# Nanobody mutations against an Apibacter leucine-rich repeat protein

The target is a leucine-rich repeat protein from an unclassified Apibacter, possibly a single domain of it.

Target sequence: TPFNGNVILPPNLKEIPNLMFSQFTGSVTLPAALETIEHKAFLLAKIDKLDFSSTPNLNTIKDRAFEALEITSNNNTLDFSKNLKLTSFIPN

Starting nanobody, numbered sequentially along the chain: QVQLVESGGGLVRTGGSLRLSCAASGSISSEHIMKWYRQAPGLQREWIATINSDGIVVYASSVEGRFTGSRENEETVYLYLNNLEPEDTAVYYCEVLDGDTERPYWGQGTQVTVSS

Co-folded model of the target and the binder:
């Protein structure tokens, strides 16, 4: 049975661990201090929106982090235009 | 083929403490993540904590500072529940998500009851 919820991650958390939101359904408020999104962190998740404009320190997105992710909002896209420190990202 | 058993629940007074454990048996990937949830009667299941394979723990804000997660080994994690309040009364569940098969496994839950 899929997990449902509204998760507000601690604002000082620098890392979303591997598999953390795999198969999660709901909403996630990302930490302002976020630096790394680990392997498969959002695998098969169904998220209403992910706002990366509030995570300026994000610098690393590991493989398969967004594999099969469904964004249920109107734009269905991830926007990294404000993530100027992003140095390691392999989109698939 | 993976079985999870939670234990350590019980009846405790407000302000008390418990240690919950979750033990996995069977074949699980060395890359896996273990999560604690709770569910009070009539409410949706609430995520409490996530413990990755390296022992890094992330907590829900509702329990941060009162609950501590730890990993003993690849198969066993603990959740230390401190300063318990009646609102913490719930069945506590463990989930393991296997990184290779991407399949979740759930335990049967352990009841925690906090009396005033």
């Amino acid at each position: 049975t899929p997990f449902n919820g509204n998760v507000i991650l601690p604002p000082n958390l620098k890392e979303i661990p591997n598999l953390m939101f795999s198969q999660f359904t709901g909403s996630v408020t990302l930490p302002a201090a976020l630096e790394t999104i680990e392997h498969k962190a959002f695998l098969l998740a169904k998220i209403d929106k992910l706002d990366f404009s509030s995570t300026p320190n994000l610098n690393t997105i590991k493989d398969r982090a967004f594999e099969a992710l469904e964004i249920t909002s109107n734009n269905n896209t991830l926007d990294f235009s404000k993530n100027l420190k992003l140095t390691s990202f392999i989109p698939n | 083929q993976v079985q999870l058993v939670e234990s350590g629940g019980g009846l405790v007074r407000t302000g008390g403490s418990l240690r919950l454990s979750c033990a996995a048996s069977g074949s699980i990937s060395s890359e896996h993540i273990m999560k604690w949830y709770r569910q009070a009667p009539g409410l949706q299941r609430e995520w409490i904590a996530t413990i990755n394979s390296d022992g890094i723990v992330v907590y829900a804000s509702s329990v941060e500072g009162r609950f501590t997660g730890s990993r003993e080994n690849e198969e066993t994690v603990y959740l230390y529940l401190n300063n318990l309040e009646p609102e913490d009364t719930a069945v506590y569940y463990c989930e393991v998500l296997d990184g290779d098969t991407e399949r979740p496994y759930w335990g049967q839950g352990t009841q925690v009851t906090v009396s005033s």

All structures and binding changes below are computational predictions, not experimental observations.

## Histidine in place of Ile33, arginine in place of Ile56

The binder's Ile33, in CDR1, rests against target Leu19, while Ile56, in CDR2, grazes target Glu15. Substituting histidine and arginine is predicted to destabilize the complex, so the starting sequence remains the running best. The model cannot place this variant reliably. Losing nonpolar contact with Leu19 may contribute, but the mutations cannot be judged separately.

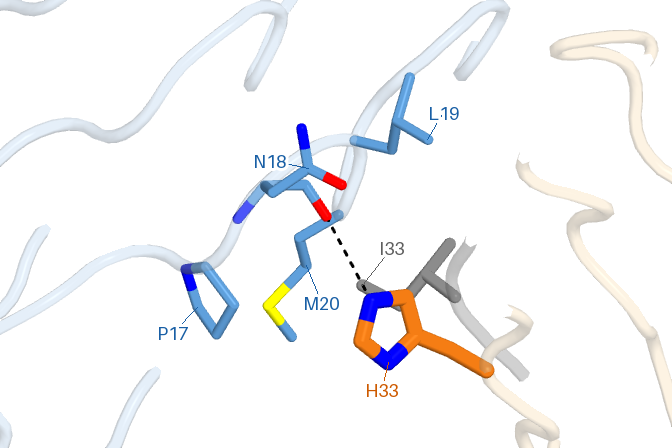
Histidine in place of Ile33 near target Leu19 and Met20, with the old side chain gray, the new one orange and target residues blue. Only one of the repeated predictions is pictured each time, with dashes for its possible hydrogen bonds; the text follows the consensus of the predictions, so the two can differ.

## Asparagine in place of Thr50

In CDR2, Thr50 lies against the target's Met20. With asparagine here, the modelled interaction gets much stronger, and this design becomes the running best. Asn50 hydrogen-bonds to the Met20 backbone, which its longer amide side chain probably reaches more easily. Binder Ile56 and Val58 also gain contact with target Met20 and Phe21, respectively, and binder Ser61 pairs backbone to backbone with target Asn6.

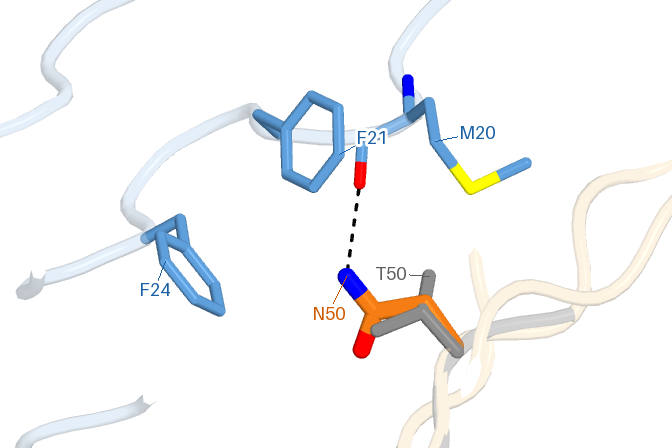
Asparagine in place of Thr50 near target Met20, Phe21 and Phe24, with the old binder overlaid on the new pose.

## Glutamine in place of Glu31, valine in place of Ile33, leucine in place of Gly99

Binder Glu31 hydrogen-bonds to target Asn18, touches Leu19 and forms a salt bridge with Lys40. Ile33 covers target Leu19 and Met20, and the backbone of Gly99, in CDR3, bonds to Lys40. The combined mutations are predicted to diminish binding sharply and are dropped. No dependable pose emerges. Lost charge, a shorter nonpolar side chain and crowding at the glycine are all possible causes.

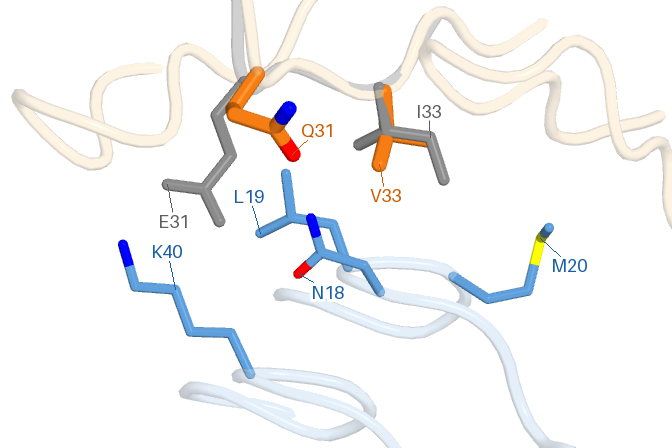
Glutamine in place of Glu31 and valine in place of Ile33, overlaid on the earlier pose near target Asn18, Leu19, Met20 and Lys40.

## Threonine in place of Ile56

In the running best, Ile56 sits against target Pro17 and Met20. Threonine makes the modelled interaction weaker and is not kept. It touches the same residues, and binder Asn52 gains contact with Pro17, but Ser61 loses a hydrogen bond to target Asn6. A smaller, more polar side chain probably covers this nonpolar patch less well.

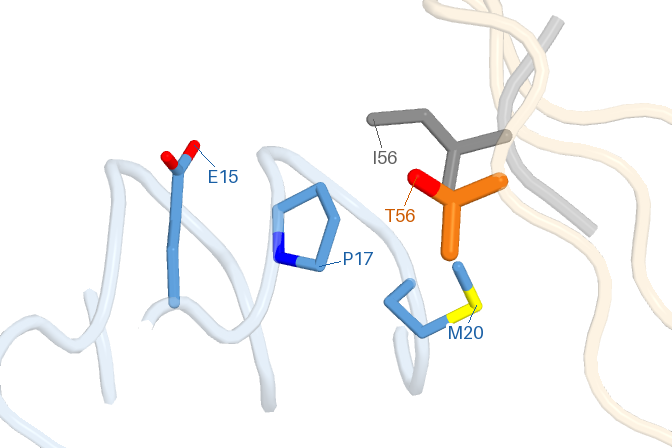
Threonine in place of Ile56 beside target Glu15, Pro17 and Met20.

## Isoleucine in place of Glu31

This design changes only Glu31, the CDR1 partner of target Asn18, Leu19 and Lys40. Isoleucine is predicted to destabilize the complex greatly, leaving the running best unchanged. The binder's placement becomes uncertain. Isoleucine can offer neither a side-chain hydrogen bond nor a negative charge, which suggests that nonpolar contact with Leu19 is not enough here.

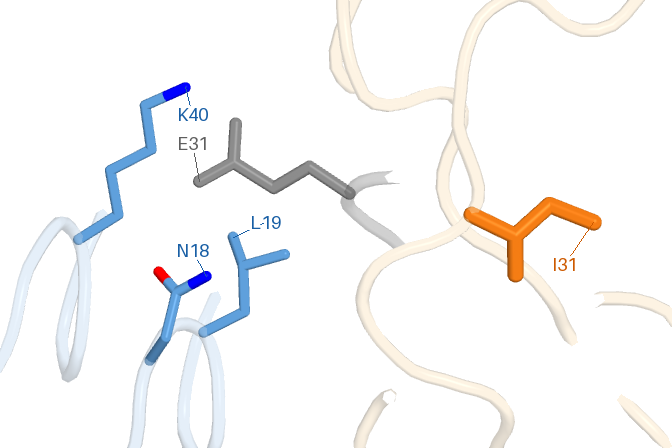
Isoleucine in place of Glu31, overlaid on the earlier pose near target Asn18, Leu19 and Lys40.

## Methionine in place of Asn50, isoleucine in place of Gly99

Binder Asn50 bonds to the backbone of target Met20, and the Gly99 backbone bonds to target Lys40. Predicted binding falls steeply with methionine and isoleucine, and neither is retained. The model finds no trustworthy arrangement. Methionine cannot reproduce the amide's hydrogen bond, and a branched residue may distort the CDR3 loop; either could be responsible.

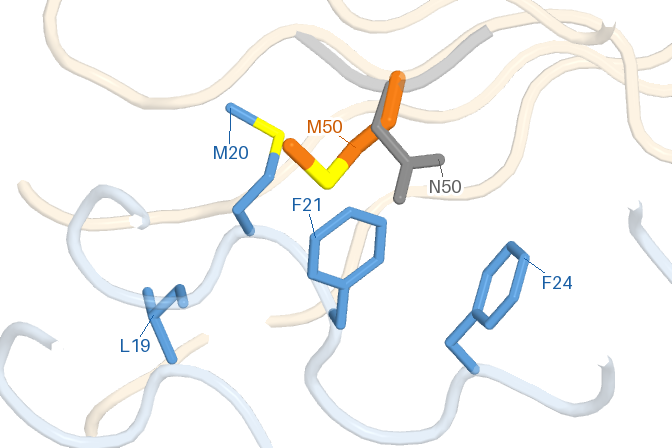
Methionine in place of Asn50, overlaid on the earlier pose near target Met20, Phe21 and Phe24.

## Tryptophan in place of Glu31, isoleucine in place of His32

Glu31 engages target Asn18, Leu19 and Lys40, whereas its neighbour His32 only brushes Leu19. The modelled interaction gets much weaker with this pair, so the running best stands. The pose is again unresolved. As with the other replacements of Glu31, the carboxylate is gone, although tryptophan's bulk or the loss of His32 could also matter.

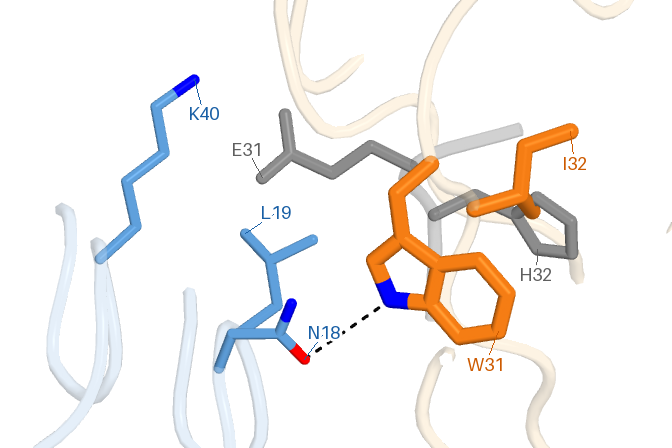
Tryptophan in place of Glu31 and isoleucine in place of His32 near target Asn18, Leu19 and Lys40.

## Leucine in place of Ile56, asparagine in place of Pro104

Ile56 contacts target Pro17 and Met20, while Pro104, in CDR3, has no consistent partner. Together, leucine and asparagine are predicted to boost binding, and both enter the running best. Leu56 preserves the nonpolar contacts, and Asn104 hydrogen-bonds to target Gln23. That bond may help, though neither mutation is tested alone. Meanwhile, binder Ser61 loses a hydrogen bond to target Asn6, and binder Glu102 loses its backbone bond to Gln23.

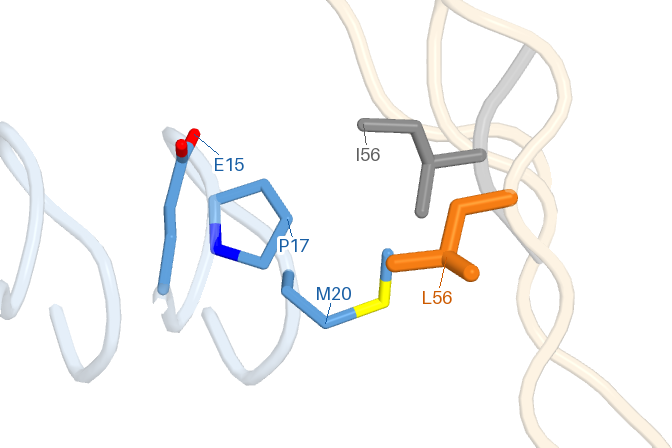
Leucine in place of Ile56 beside target Glu15, Pro17 and Met20.

## Leucine in place of Ile33, histidine in place of Glu102

Ile33 lies on target Leu19 and Met20. Glu102, in CDR3, touches target Leu43 and forms salt bridges with Lys40 and Arg64. This design is predicted to destabilize the complex and is set aside. Leu33 keeps its contacts, but His102 retains only Leu43, and binder Leu56 slips off Met20. The cost may come from uncompensated loss of the salt bridges or from the altered shape at position 33.

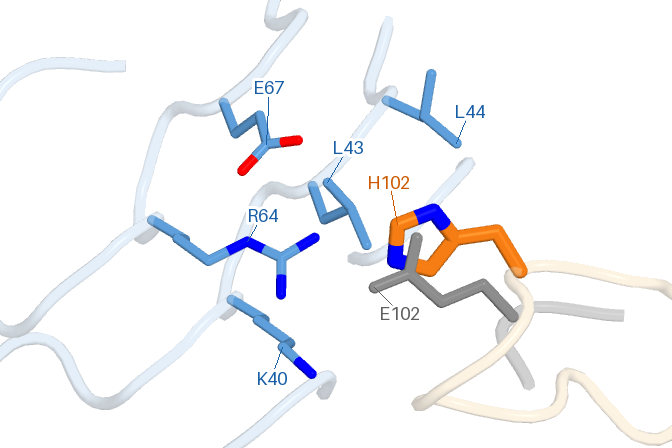
Histidine in place of Glu102 near target Lys40, Leu43 and Arg64.

## Leucine in place of Tyr59, isoleucine in place of Leu97, tyrosine in place of Glu102

Binder Tyr59 skims target Val7, Leu97 leans on Gln23, and Glu102 meets Lys40, Leu43 and Arg64. A large drop in binding is predicted, and all three mutations are discarded. Leu59 has no persistent partner, while Ile97 stays on Gln23. Tyr102 touches Leu43 and hydrogen-bonds to Arg64, but cannot form salt bridges. Binder Glu31 and Asn104 also lose their bonds to target Asn18 and Gln23, suggesting a disturbance across both loops.

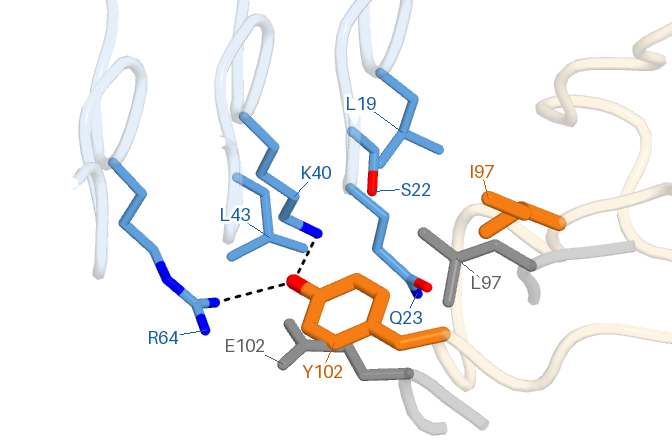
Tyrosine in place of Glu102 and isoleucine in place of Leu97 near target Gln23, Lys40, Leu43 and Arg64.

## Tryptophan in place of Asn52, aspartate in place of Glu102

Asn52, in CDR2, touches target Met20, and Glu102 pairs with target Lys40 and Arg64 beside Leu43. The mutations are predicted to destabilize the complex markedly and are not carried forward. The binder shifts, with Trp52 contacting Pro17 and Met20 and hydrogen-bonding to Asn18. The shorter Asp102 keeps Lys40 and Leu43 and gains a backbone bond to Gln23, but misses Arg64. Binder Lys35 loses its bond to the target's Ser22 backbone, so the added contacts may come at the expense of overall fit.

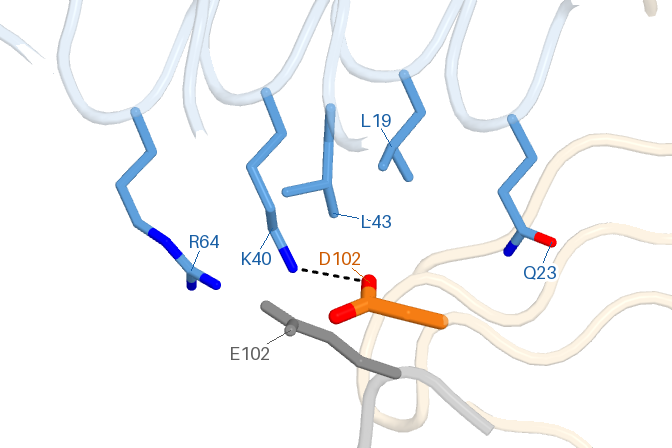
Aspartate in place of Glu102 near target Gln23, Lys40, Leu43 and Arg64.

## Threonine in place of Asn50, isoleucine in place of Leu56, tyrosine in place of Glu102

Asn50 bonds to the target's Met20 backbone, Leu56 covers Pro17 and Met20, and Glu102 forms salt bridges with Lys40 and Arg64. Restoring the two starting residues while introducing tyrosine makes the modelled interaction far weaker, and the running best is unchanged. Ile56 keeps the same partners, and Tyr102 hydrogen-bonds to both basic residues. Thr50 touches Met20 without bonding to its backbone, a likely contributor given the earlier single mutation there.

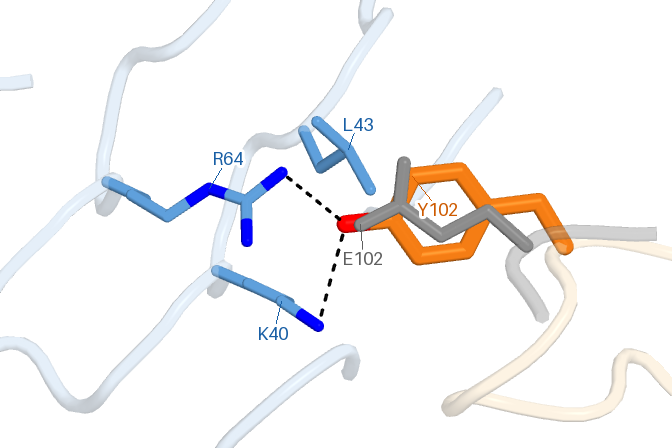
Tyrosine in place of Glu102 near target Lys40, Leu43 and Arg64.

## Isoleucine in place of Asn52, tyrosine in place of Asn104

Binder Asn52 contacts target Met20, and Asn104 hydrogen-bonds to target Gln23. Replacing both is predicted to diminish binding substantially, so the asparagines stay. The pose moves, bringing Ile52 against target Pro17 and Tyr104 against target Thr1. The bond to Gln23 disappears, as does the one from binder Lys35 to target Ser22. Larger, less polar side chains may fit poorly at one or both positions.

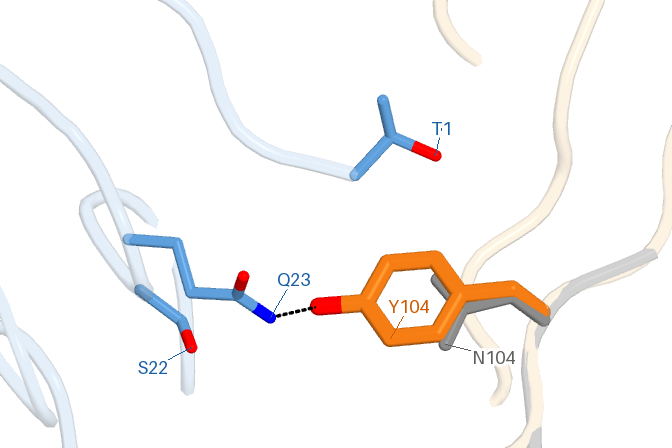
Tyrosine in place of Asn104 near target Thr1, Ser22 and Gln23, with the old binder overlaid on the new pose.

## Tyrosine in place of Leu56, glutamate in place of Leu97, histidine in place of Glu102

Leu56 covers target Pro17 and Met20, Leu97 rests on Gln23, and Glu102 engages Lys40, Leu43 and Arg64. This combination is predicted to stabilize the complex and becomes the running best. Tyr56 lies against Pro17, and Glu97 hydrogen-bonds to Ser22 and Gln23. His102 touches Leu43 and bonds to Lys40 and, through its backbone, to Gln23. Binder Asn52 and Ser61 gain bonds to the target's Asn18 backbone and Asn6, respectively.

This polar network plausibly offsets the lost salt bridges. No mutation earns individual credit, and histidine's presence in an earlier, less favorable design suggests that its value depends on context.

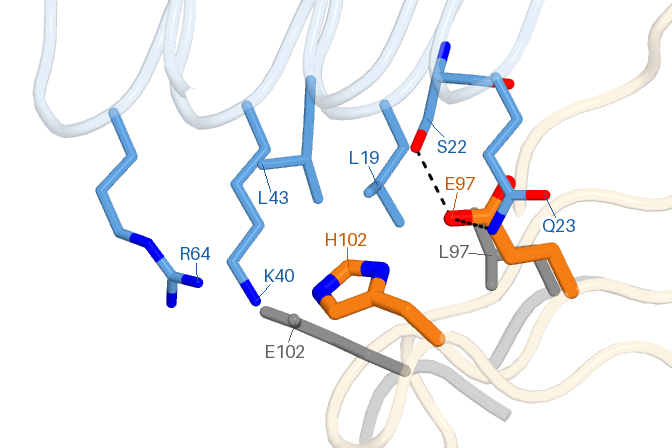
Histidine in place of Glu102 and glutamate in place of Leu97 near target Ser22, Gln23, Lys40 and Leu43.

## Aspartate in place of Asn52

Asn52 now hydrogen-bonds to the backbone of target Asn18. With aspartate, the modelled interaction gets much weaker, and the mutation is rejected. No reliable pose is obtained. Aspartate is similar in size but charged and unable to donate a side-chain hydrogen bond, so the amide chemistry probably matters.

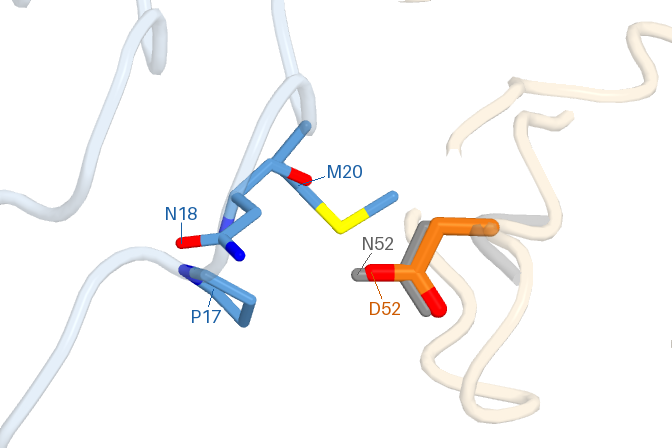
Aspartate in place of Asn52, overlaid on the earlier pose near target Pro17, Asn18 and Met20.

## Isoleucine in place of Tyr56, tyrosine in place of His102, proline in place of Asn104

Tyr56 touches target Pro17, His102 engages Gln23, Lys40 and Leu43, and Asn104 bonds to Gln23. The three mutations are predicted to diminish binding heavily, and none is kept. Ile56 contacts Pro17 and Met20, Tyr102 trades the Lys40 bond for one to Arg64, and Pro104 has no lasting partner. Binder Glu31 regains its salt bridge with Lys40, but Asn52 and Ser61 lose bonds to the target backbone. The thinner hydrogen-bond network may explain the decline.

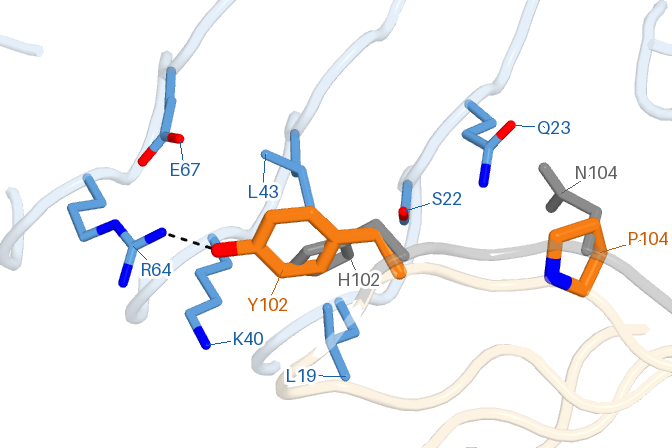
Tyrosine in place of His102 and proline in place of Asn104 near target Gln23, Lys40, Leu43 and Arg64.

## What the predictions favor for this target

The best design overall carries Asn50, Tyr56, Glu97, His102 and Asn104. It has a confidently modelled interface and is predicted to bind far more strongly than the starting nanobody.

Final sequence: QVQLVESGGGLVRTGGSLRLSCAASGSISSEHIMKWYRQAPGLQREWIANINSDGYVVYASSVEGRFTGSRENEETVYLYLNNLEPEDTAVYYCEVEDGDTHRNYWGQGTQVTVSS

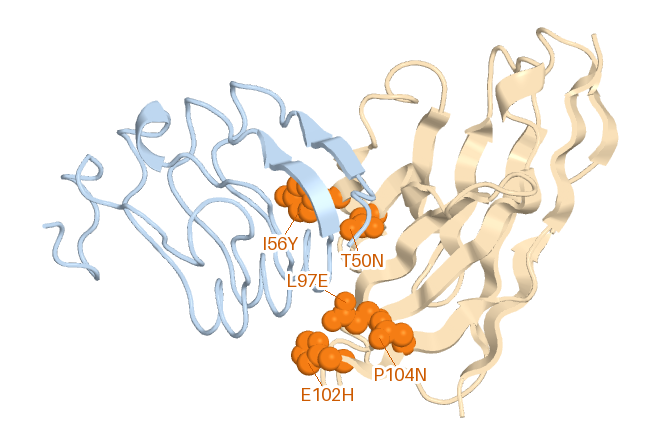
The final complex, with the target pale blue, the binder pale orange and side chains that differ from the start as orange spheres.

The predictions favor hydrogen bonds to the target's loop backbone, from binder Asn52 to Asn18, Asn50 to Met20 and Lys35 to Ser22. Single mutations support both asparagines, as well as Glu31 beside target Asn18 and Leu19.

Nonpolar contacts surround these bonds. Binder Ile33 covers target Leu19 and Met20, Val58 meets Leu9, Met20 and Phe21, and Trp47 meets Val7 and Phe24. Position 56 appears to suit a sizeable hydrophobic or aromatic residue against target Pro17, while Ser61 bonds to target Asn6. In CDR3, the predictions favor polar Glu97, His102 and Asn104 around target Ser22, Gln23 and Lys40, with Gly99 bonding to Lys40 through its backbone, though this evidence comes from combined mutations.

The predictions argue against isoleucine at binder position 31, threonine at 50 or 56, and aspartate at 52. Bulky residues at 52 or 99 and tyrosine at 102 also warrant caution: they occur only in designs with much weaker predicted binding, although always alongside other mutations.